A protein surface that mixes greasy side chains, lysines and exposed backbone poses an awkward chemical problem. A binder must cover the hydrocarbon without stranding a charge, and it must repay any polar group it takes out of water with a new partner. The surface here belongs to the antitermination protein NusG from the FCB group of bacteria, and the binder is a nanobody.

The target sequence, possibly a single domain, is: MKKLLKSWIAIYTKPRHEKRVAKELISKGYHTYLPLVKERRKWSDRKKWVELPLFKSYLFVQTRLNETIHILKIPGIVRIVKFGDKIAIINKKSIDSIKILLKEGYKPKSTDYLLKGDSVIIKEGPLKGLTGEVTQLQDKNYFILKIDSIQSSISVKIDKAFLKSDKAK

The starting nanobody is: QVQLVESGGGLVQPRGSLRLSCAASGFTFAPDQMSWYRQAPGKEREMVSTIASLFNITNYSDSVKGRFTISRDNAKNTVYLHMNSLKPEDTAVYYCNAYDFGEDPWGQGTQVTVSS

Predicted complex (target, then binder):
């Protein structure tokens, strides 16, 4: 029997359980990715930097699909994301794009999944090679990355000089 | 074209120490999670230790807790396993793994033999 390749999948967790679920998955040997963003929190009399999930209640795991039953036993996991009856596979390019957006100091924000823009490939600058959409809001250009499996989008402000249109149908 | 090269194994007396190294190359991004596994003859490969950049997690199997320490040099993309208080049951081929898309990149392994 041929061993299945590893695939990225999305895990839906209970609210505010993303970090503890990620820690447990890592401790069990699963390749886990939880995208975090730093935010200033206003609590009482001081501001602190905290790291919060970019996608609330979601994290990503790379595993073989025949091994996923063990993941569901971890406390705090609600479900594995599916399209119909099949586990939704997230391509590596999407995972890498999120990593690039976070690494390069961009401050990505969750945005309306239905927001549309023109298809592009970024040809210049720190985000070179990423594909997604570009739109203009209030005279500023935003690059939009859609993650369909979790019905989420993120956007970052971008210099239009780095863009080349990719008008694929 | 991910490559993992383990080194540092050898023959050692009980209660001795060794330091294993795993050099990683060919990644688009430095691996965010790396693990050591070991496989004794006739046994399945088992996890020994994991290091992850997320929350600076290190983890160890119960059989090695307190004796082994995993560490990482991000500038060199190298992970180390410092093994102390070695026992004959630690005898195995030790493999590192840098989880990556599509394939389980494994190195060739390095033999650790603890004389009985």
């Amino acid at each position: 029997m041929k061993k299945l390749l590893k695939s990225w999948i999305a895990i839906y967790t209970k609210p505010r359980h993303e970090k503890r679920v990620a820690k447990e998955l890592i401790s069990k040997g699963y390749h886990t990715y939880l995208p975090l963003v730093k935010e200033r929190r206003k609590w009482s009399d001081r501001k602190k930097w905290v790291e919060l999930p970019l996608f609330k209640s979601y994290l990503f795991v790379q595993t073989r699909l025949n091994e996923t039953i063990h993941i569901l036993k971890i406390p705090g996991i609600v479900r594995i994301v599916k399209f119909g009856d099949k586990i939704a596979i997230i391509n590596k390019k999407s995972i890498d794009s999120i990593k690039i957006l976070l690494k390069e100091g961009y401050k990505p924000k969750s945005t309306d999944y239905l927001l549309k823009g023109d298809s592009v490939i970024i040809k210049e600058g720190p985000l070179k090679g990423l594909t997604g959409e570009v739109t203009q809001l209030q005279d500023k250009n935003y690059f939009i990355l859609k993650i369909d499996s979790i019905q989420s989008s993120i956007s970052v402000k971008i210099d239009k000089a780095f863009l080349k249109s990719d008008k694929a149908k | 074209q991910v490559q993992l090269v383990e080194s540092g194994g050898g023959l050692v007396q009980p209660r001795g120490s060794l330091r294993l190294s795993c050099a990683a190359s060919g990644f688009t991004f430095a691996p965010d999670q790396m693990s050591w596994y070991r496989q004794a003859p006739g046994k399945e490969r088992e996890m020994v230790s994991t290091i992850a950049s997320l929350f600076n997690i290190t983890n160890y199997s119960d059989s090695v807790k307190g004796r082994f320490t995993i560490s990482r040099d991000n500038a060199k993309n190298t992970v180390y396993l410092h093994m102390n208080s070695l026992k004959p049951e630690d005898t195995a081929v030790y493999y590192c793994n840098a989880y990556d898309f599509g394939e389980d990149p494994w190195g060739q392994g390095t033999q650790v033999t603890v004389s009985s």

Residues are numbered sequentially along each chain, not by an antibody scheme. None of these binders has been made or assayed; all structures and binding effects are computed.

At the outset, the nanobody's CDR2 lies against the target helix bearing Lys19, Lys23, Ile26 and Ser27. CDR1 meets the following target loop, Tyr30 to Thr32, and a second helix bearing Asp96, Lys99 and Ile100. CDR3 touches the same loop and reaches the target's Lys6 and Arg64. Each mutant is built on the current lead, the best design so far, and compared with it.

When D32S is applied in CDR1, binding is predicted to weaken sharply. The binder's Asp32 forms a hydrogen bond with the target's His31 and a salt bridge with its Lys99. Serine is shorter and uncharged, so losing that pairing is a plausible cause, but the mutant has no reliable modelled pose in which to check. The starting design remains the lead.

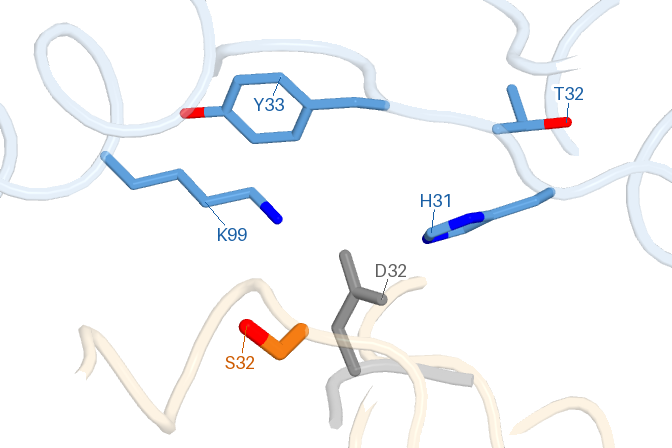
The D32S swap, with the old side chain in gray, the new one in orange, and the target's His31, Thr32, Tyr33 and Lys99 in blue. Each close-up shows one of several predicted models, with close polar atoms joined by dashes; only those that persist from model to model count as bonds in the text.

With D32E, D100N and F101I together, the predicted association deteriorates. The longer Glu32 keeps the salt bridge to the target's Lys99 and rests against its Tyr33, but gives up the hydrogen bond to His31, and the binder's Gln33 also leaves that histidine. In CDR3, Asp100 and Phe101 only graze the target, and their replacements make no lasting contact. Keeping the charge is not enough in this combination, although no single swap can be blamed.

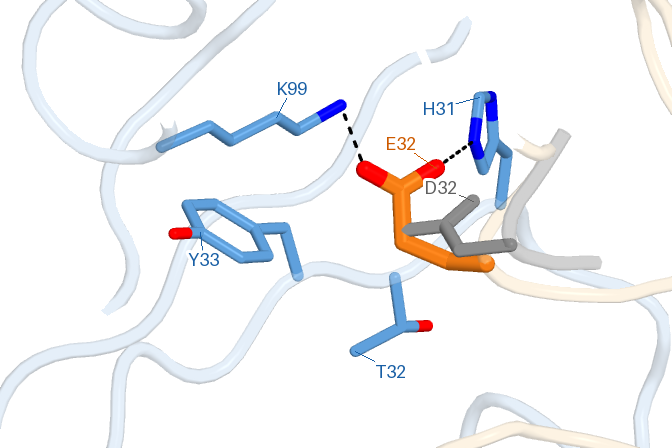
The D32E swap beside the target's His31, Thr32, Tyr33 and Lys99.

Put simply, L54Q is expected to make the binder stick more tightly. Leu54, in CDR2, lies against the target's Ile26 and Leu36. Glutamine trades this hydrophobic contact for a hydrogen bond to the backbone of the target's Leu34, while the binder's Phe55 gains contact with Ala22 and Ile26 on the helix. The likely benefit is that an amide can satisfy backbone that leucine cannot. The binder's Ala52 leaves Ile26 and its Asp32 loses both partners, so those interactions are evidently dispensable in this setting. This mutant becomes the current lead.

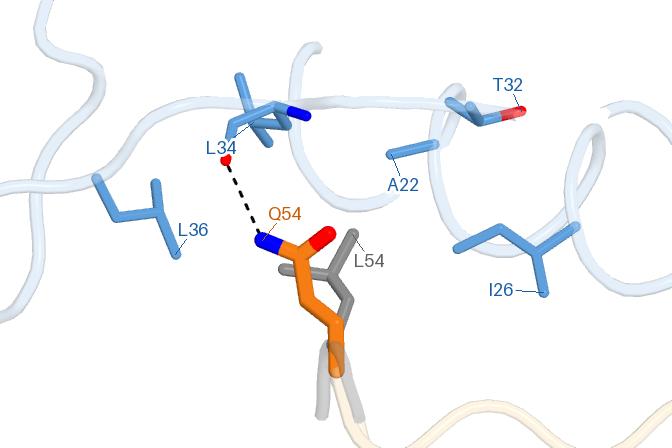
The L54Q swap among the target's Ala22, Ile26, Thr32, Leu34 and Leu36.

The mutant combining Y99W, G102I and D104M, all in CDR3, is predicted to underperform the current lead. Trp99 retains the tyrosine's packing and backbone hydrogen bond with the target's His31 and also reaches Lys6, while Ile102 finds the target's Lys92. Met104, however, cannot replace the salt bridge from Asp104 to the target's Arg64. Added packing may be poor compensation for that charge pair, but the three effects cannot be separated.

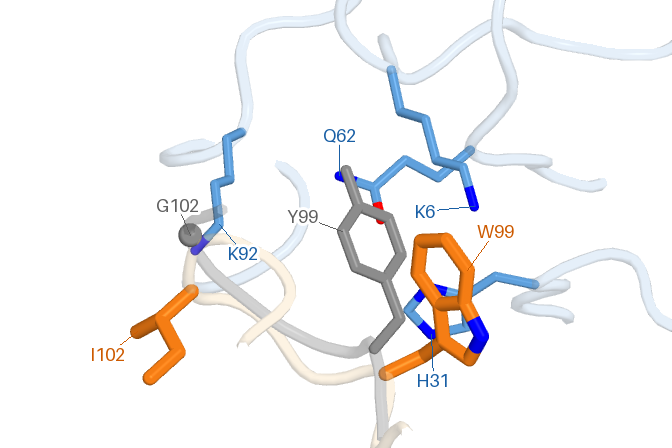
The Y99W and G102I swaps with the target's Lys6, His31, Gln62 and Lys92.

No appreciable effect on affinity is expected from G102P. The binder's Gly102 has no persistent partner, whereas proline touches the target's Leu5 and forms a main-chain hydrogen bond with Lys6. The binder's Ala52 also returns to the target's Ile26. These contacts do not explain the unchanged outcome, and the swap is not kept.

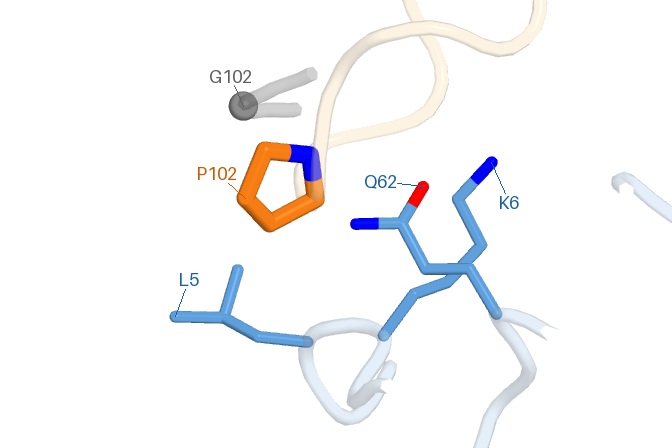
The G102P swap near the target's Leu5, Lys6 and Gln62, with the old binder laid onto the new pose.

For the binder carrying N59H, the predicted association is on par with the current lead. At this CDR2 position, asparagine and histidine both lean on the target's Ser27 and hydrogen-bond to its backbone, so one polar side chain seems to stand in for the other. The binder's Tyr99 loses its backbone hydrogen bond to the target's His31 at no evident net cost. The lead is unchanged.

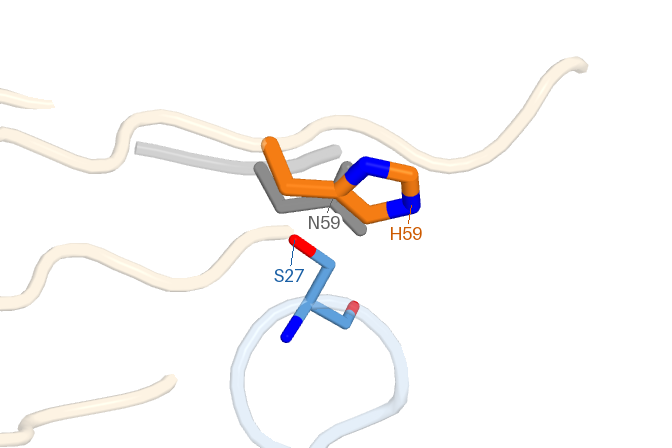
The N59H swap next to the target's Ser27.

When Q33S is applied in CDR1, binding should persist at about the same predicted strength. The binder's Gln33 touches the target's Ile26 and hydrogen-bonds to the backbone of Tyr30 and Thr32; the short serine merely brushes His31. The binder settles differently, losing some other contacts but restoring the salt bridge from its Asp32 to the target's Lys99 and linking its Thr28 backbone to the target's Lys103. This rearrangement may offset the losses. Gln33 stays.

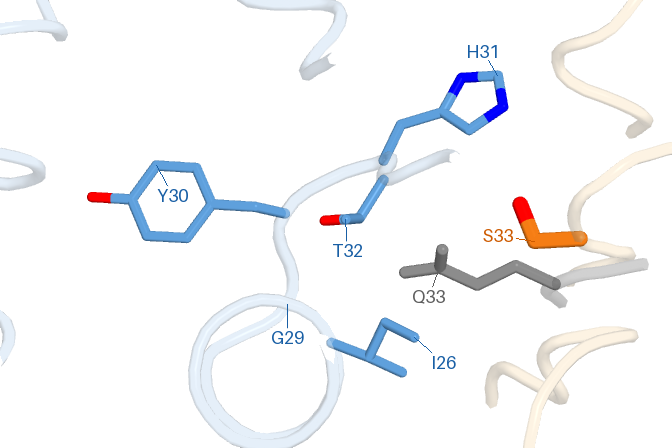
The Q33S swap with the target's Ile26, Gly29, Tyr30, His31 and Thr32.

With I57P, the predicted association deteriorates severely. Ile57, in CDR2, rests on Lys23 and Ile26 of the target helix, where its branched hydrocarbon suits both the isoleucine and the lysine's aliphatic stem. Proline offers less reach, removes a backbone NH and restricts the chain's geometry. Either lost packing or a distorted CDR2 could be responsible, since no dependable pose emerges.

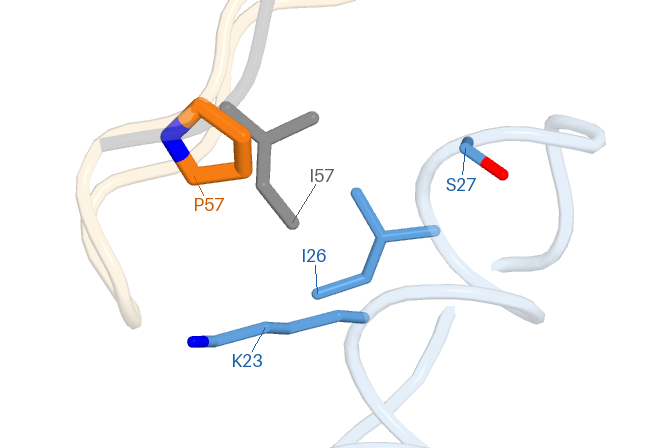
The I57P swap beside the target's Lys23, Ile26 and Ser27.

In short, F55L is expected to tighten the binder's hold. Phe55, in CDR2, spreads over the target's Lys19, Ala22, Lys23, Ile26 and Leu36, whereas leucine touches only the lysines. Its neighbors benefit: the binder's Ala52 and Gln54 now meet Ile26, and Gln54 adds a hydrogen bond to the backbone of the target's Thr32, although the binder's Asn59 loses its bond to Ser27. Leucine probably leaves room for Gln54 to seat more fully. This mutant, carrying L54Q and F55L, becomes the current lead.

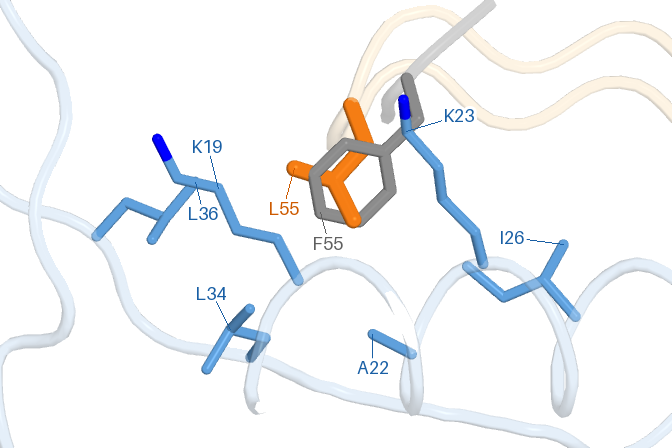
The F55L swap among the target's Lys19, Ala22, Lys23, Ile26, Leu34 and Leu36.

The E103L mutant's predicted binding parallels that of the current lead. Glu103, in CDR3, touches the target's Leu5, but leucine makes no stable contact despite that hydrophobic neighbor. The binder's Asn59 meanwhile regains its hydrogen bond to the target's Ser27. The side chain at 103 appears to contribute little, and glutamate is retained.

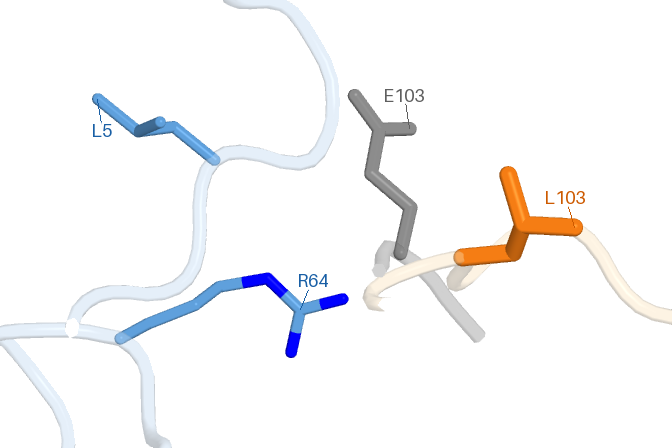
The E103L swap near the target's Leu5 and Arg64.

The expected effect of D100Y on affinity is detrimental. In the current lead, Asp100 of CDR3 touches and hydrogen-bonds to the target's His31. The bulky tyrosine finds no regular partner, and the binder moves. Its Gln54 slips from the target's Ile26 toward Leu36 and loses the bond to Thr32, while its Tyr99 leaves Gly29. New hydrogen bonds to the target's Ser27 and Lys92 apparently do not make up the difference. The small carboxylate may help hold the whole interface in register.

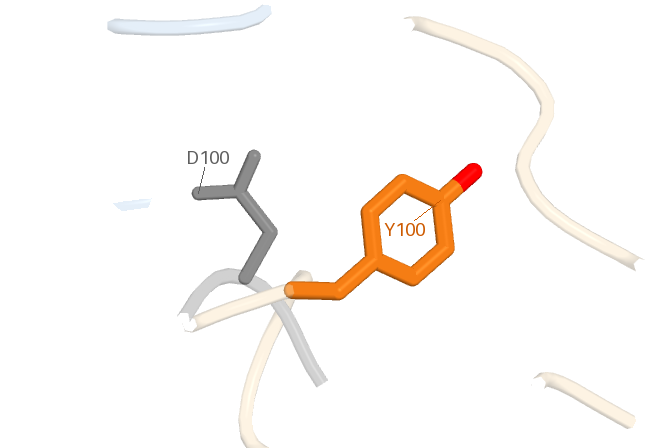
The D100Y swap, with the old binder laid onto the new pose and no target residue close enough to be drawn.

For the binder carrying F29W, L55I and D100T, association is predicted to be strongly disfavored. In CDR1, Trp29 keeps contact with the target's Ile100 but exchanges Asp96 and Lys99 for Lys103 and Glu104. Ile55 leaves the target's Lys19 and Lys23 for Ile26 and Leu36, and Thr100 loses the aspartate's hold on His31. The pose shifts, and the binder's Gln54 again parts from the target's Ile26 and Thr32. Any of the three swaps could contribute.

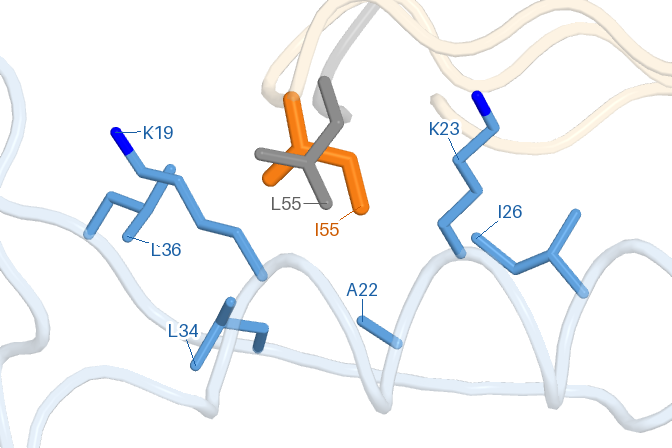
The L55I swap with the target's Lys19, Ala22, Lys23, Ile26, Leu34 and Leu36.

When F29I, L55I and Y99E are applied together, predicted binding weakens greatly. Ile29 preserves the phenylalanine's contacts, and Glu99 stays on the target's His31 while losing Gly29. Ile55 turns from the lysines to the target's Ile26, Leu34 and Leu36, and in the shifted pose the binder's Gln54 loses Ile26 and its hydrogen bonds to both Thr32 and Leu34. The recurrence suggests that beta-branched isoleucine intrudes on the glutamine's site, but L55I is never examined alone.

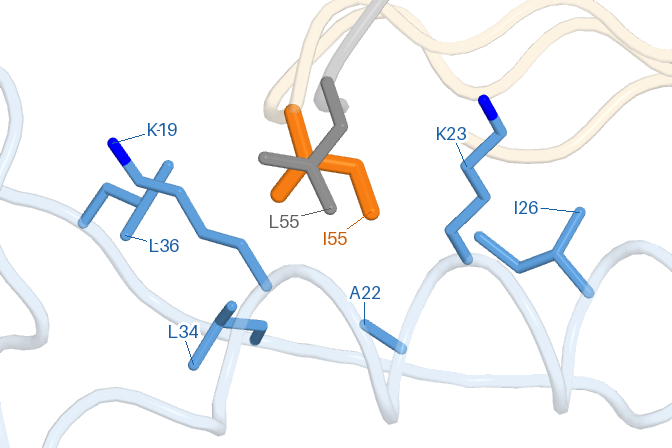
The L55I swap in this mutant, among the target's Lys19, Ala22, Lys23, Ile26, Leu34 and Leu36.

With L55W alone, the modelled association declines. Tryptophan keeps the leucine's contacts with the target's Lys19 and Lys23 and extends over Ala22, Ile26 and Leu34. The binder's Gln54 loses Ile26 and the bond to Thr32, and its Tyr99 exchanges the target's Gly29 for Gln62. Phenylalanine, isoleucine and tryptophan at 55 all reach Ile26, and with each of them Gln54 lacks those same interactions. The two binder positions seem to compete for space.

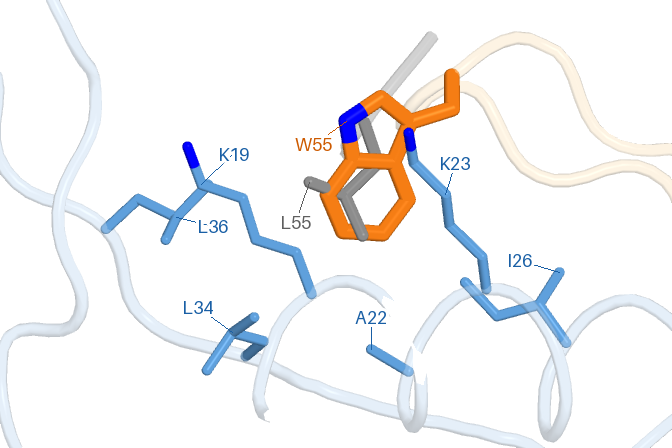
The L55W swap against the target's Lys19, Ala22, Lys23, Ile26, Leu34 and Leu36.

Put simply, F29S is predicted to leave the binder sticking much as before. Phe29 lies on the target's Asp96, Lys99 and Ile100, and serine abandons all of them, while the binder's Asn59 recovers its bond to the target's Ser27. This largely charged patch may reward an aromatic ring less than its contacts imply. The lead keeps Phe29.

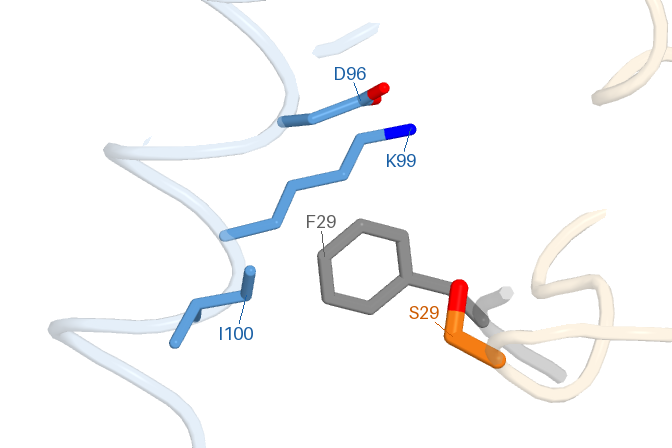
The F29S swap beside the target's Asp96, Lys99 and Ile100.

The mutant combining N59H, F101N and G102P is predicted to outperform the current lead. His59 rests on the target's Ser27 as asparagine does, and neither Phe101 nor Asn101 holds a contact. Where Gly102 only skims the target's Lys6, Pro102 nestles against it and forms a main-chain hydrogen bond. The binder's Asp104 also closes on Lys6, and the backbone of its Glu103 bonds to the target's Arg64. A stiffer CDR3 may present these groups better. Yet N59H and G102P are each neutral in an earlier lead, and F101N is never isolated, so the gain belongs to the combination, which becomes the lead.

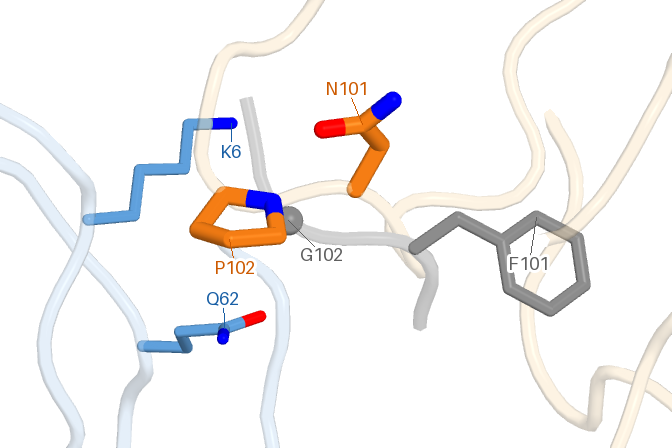
The G102P and F101N swaps near the target's Lys6 and Gln62.

The best design overall thus carries L54Q, F55L, N59H, F101N and G102P. It is predicted to bind far better than the starting nanobody, with a confidently modelled interface.

Its sequence is: QVQLVESGGGLVQPRGSLRLSCAASGFTFAPDQMSWYRQAPGKEREMVSTIASQLNITHYSDSVKGRFTISRDNAKNTVYLHMNSLKPEDTAVYYCNAYDNPEDPWGQGTQVTVSS

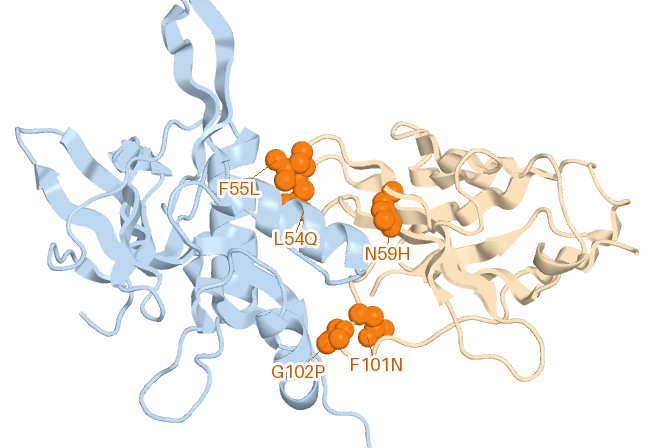
The whole final complex, with the target in pale blue, the binder in pale orange and the side chains that differ from the start as orange spheres.

The predictions favor a binder that surrounds the target's Ile26 while satisfying the nearby backbone. Binder position 54 is best served by glutamine, bonding to the target's Thr32 and Leu34, and position 55 by a leucine that stays on Lys19 and leaves the glutamine room. Ala52 and Ile57 supply hydrophobic cover for the target helix, a polar residue at 59 meets Ser27, and framework Met47 touches Lys28. The binder's Gln33 and Tyr99 engage the target loop around His31, although serine is tolerated at 33, as it is at 29. In CDR3, the favored arrangement has Pro102 against the target's Lys6, alongside Asn101, with acidic Asp104 pairing with Lys6 and Arg64.

The predictions argue against aromatic bulk at binder position 55, proline at 57 and tyrosine in place of Asp100. Less certainly, they disfavor isoleucine at 55 and loss of the charge at 104. Asp32 is also safest left alone, although it makes no persistent contact in the final complex. On this surface, the models favor side chains that let their neighbors fit over those that simply touch more of the target.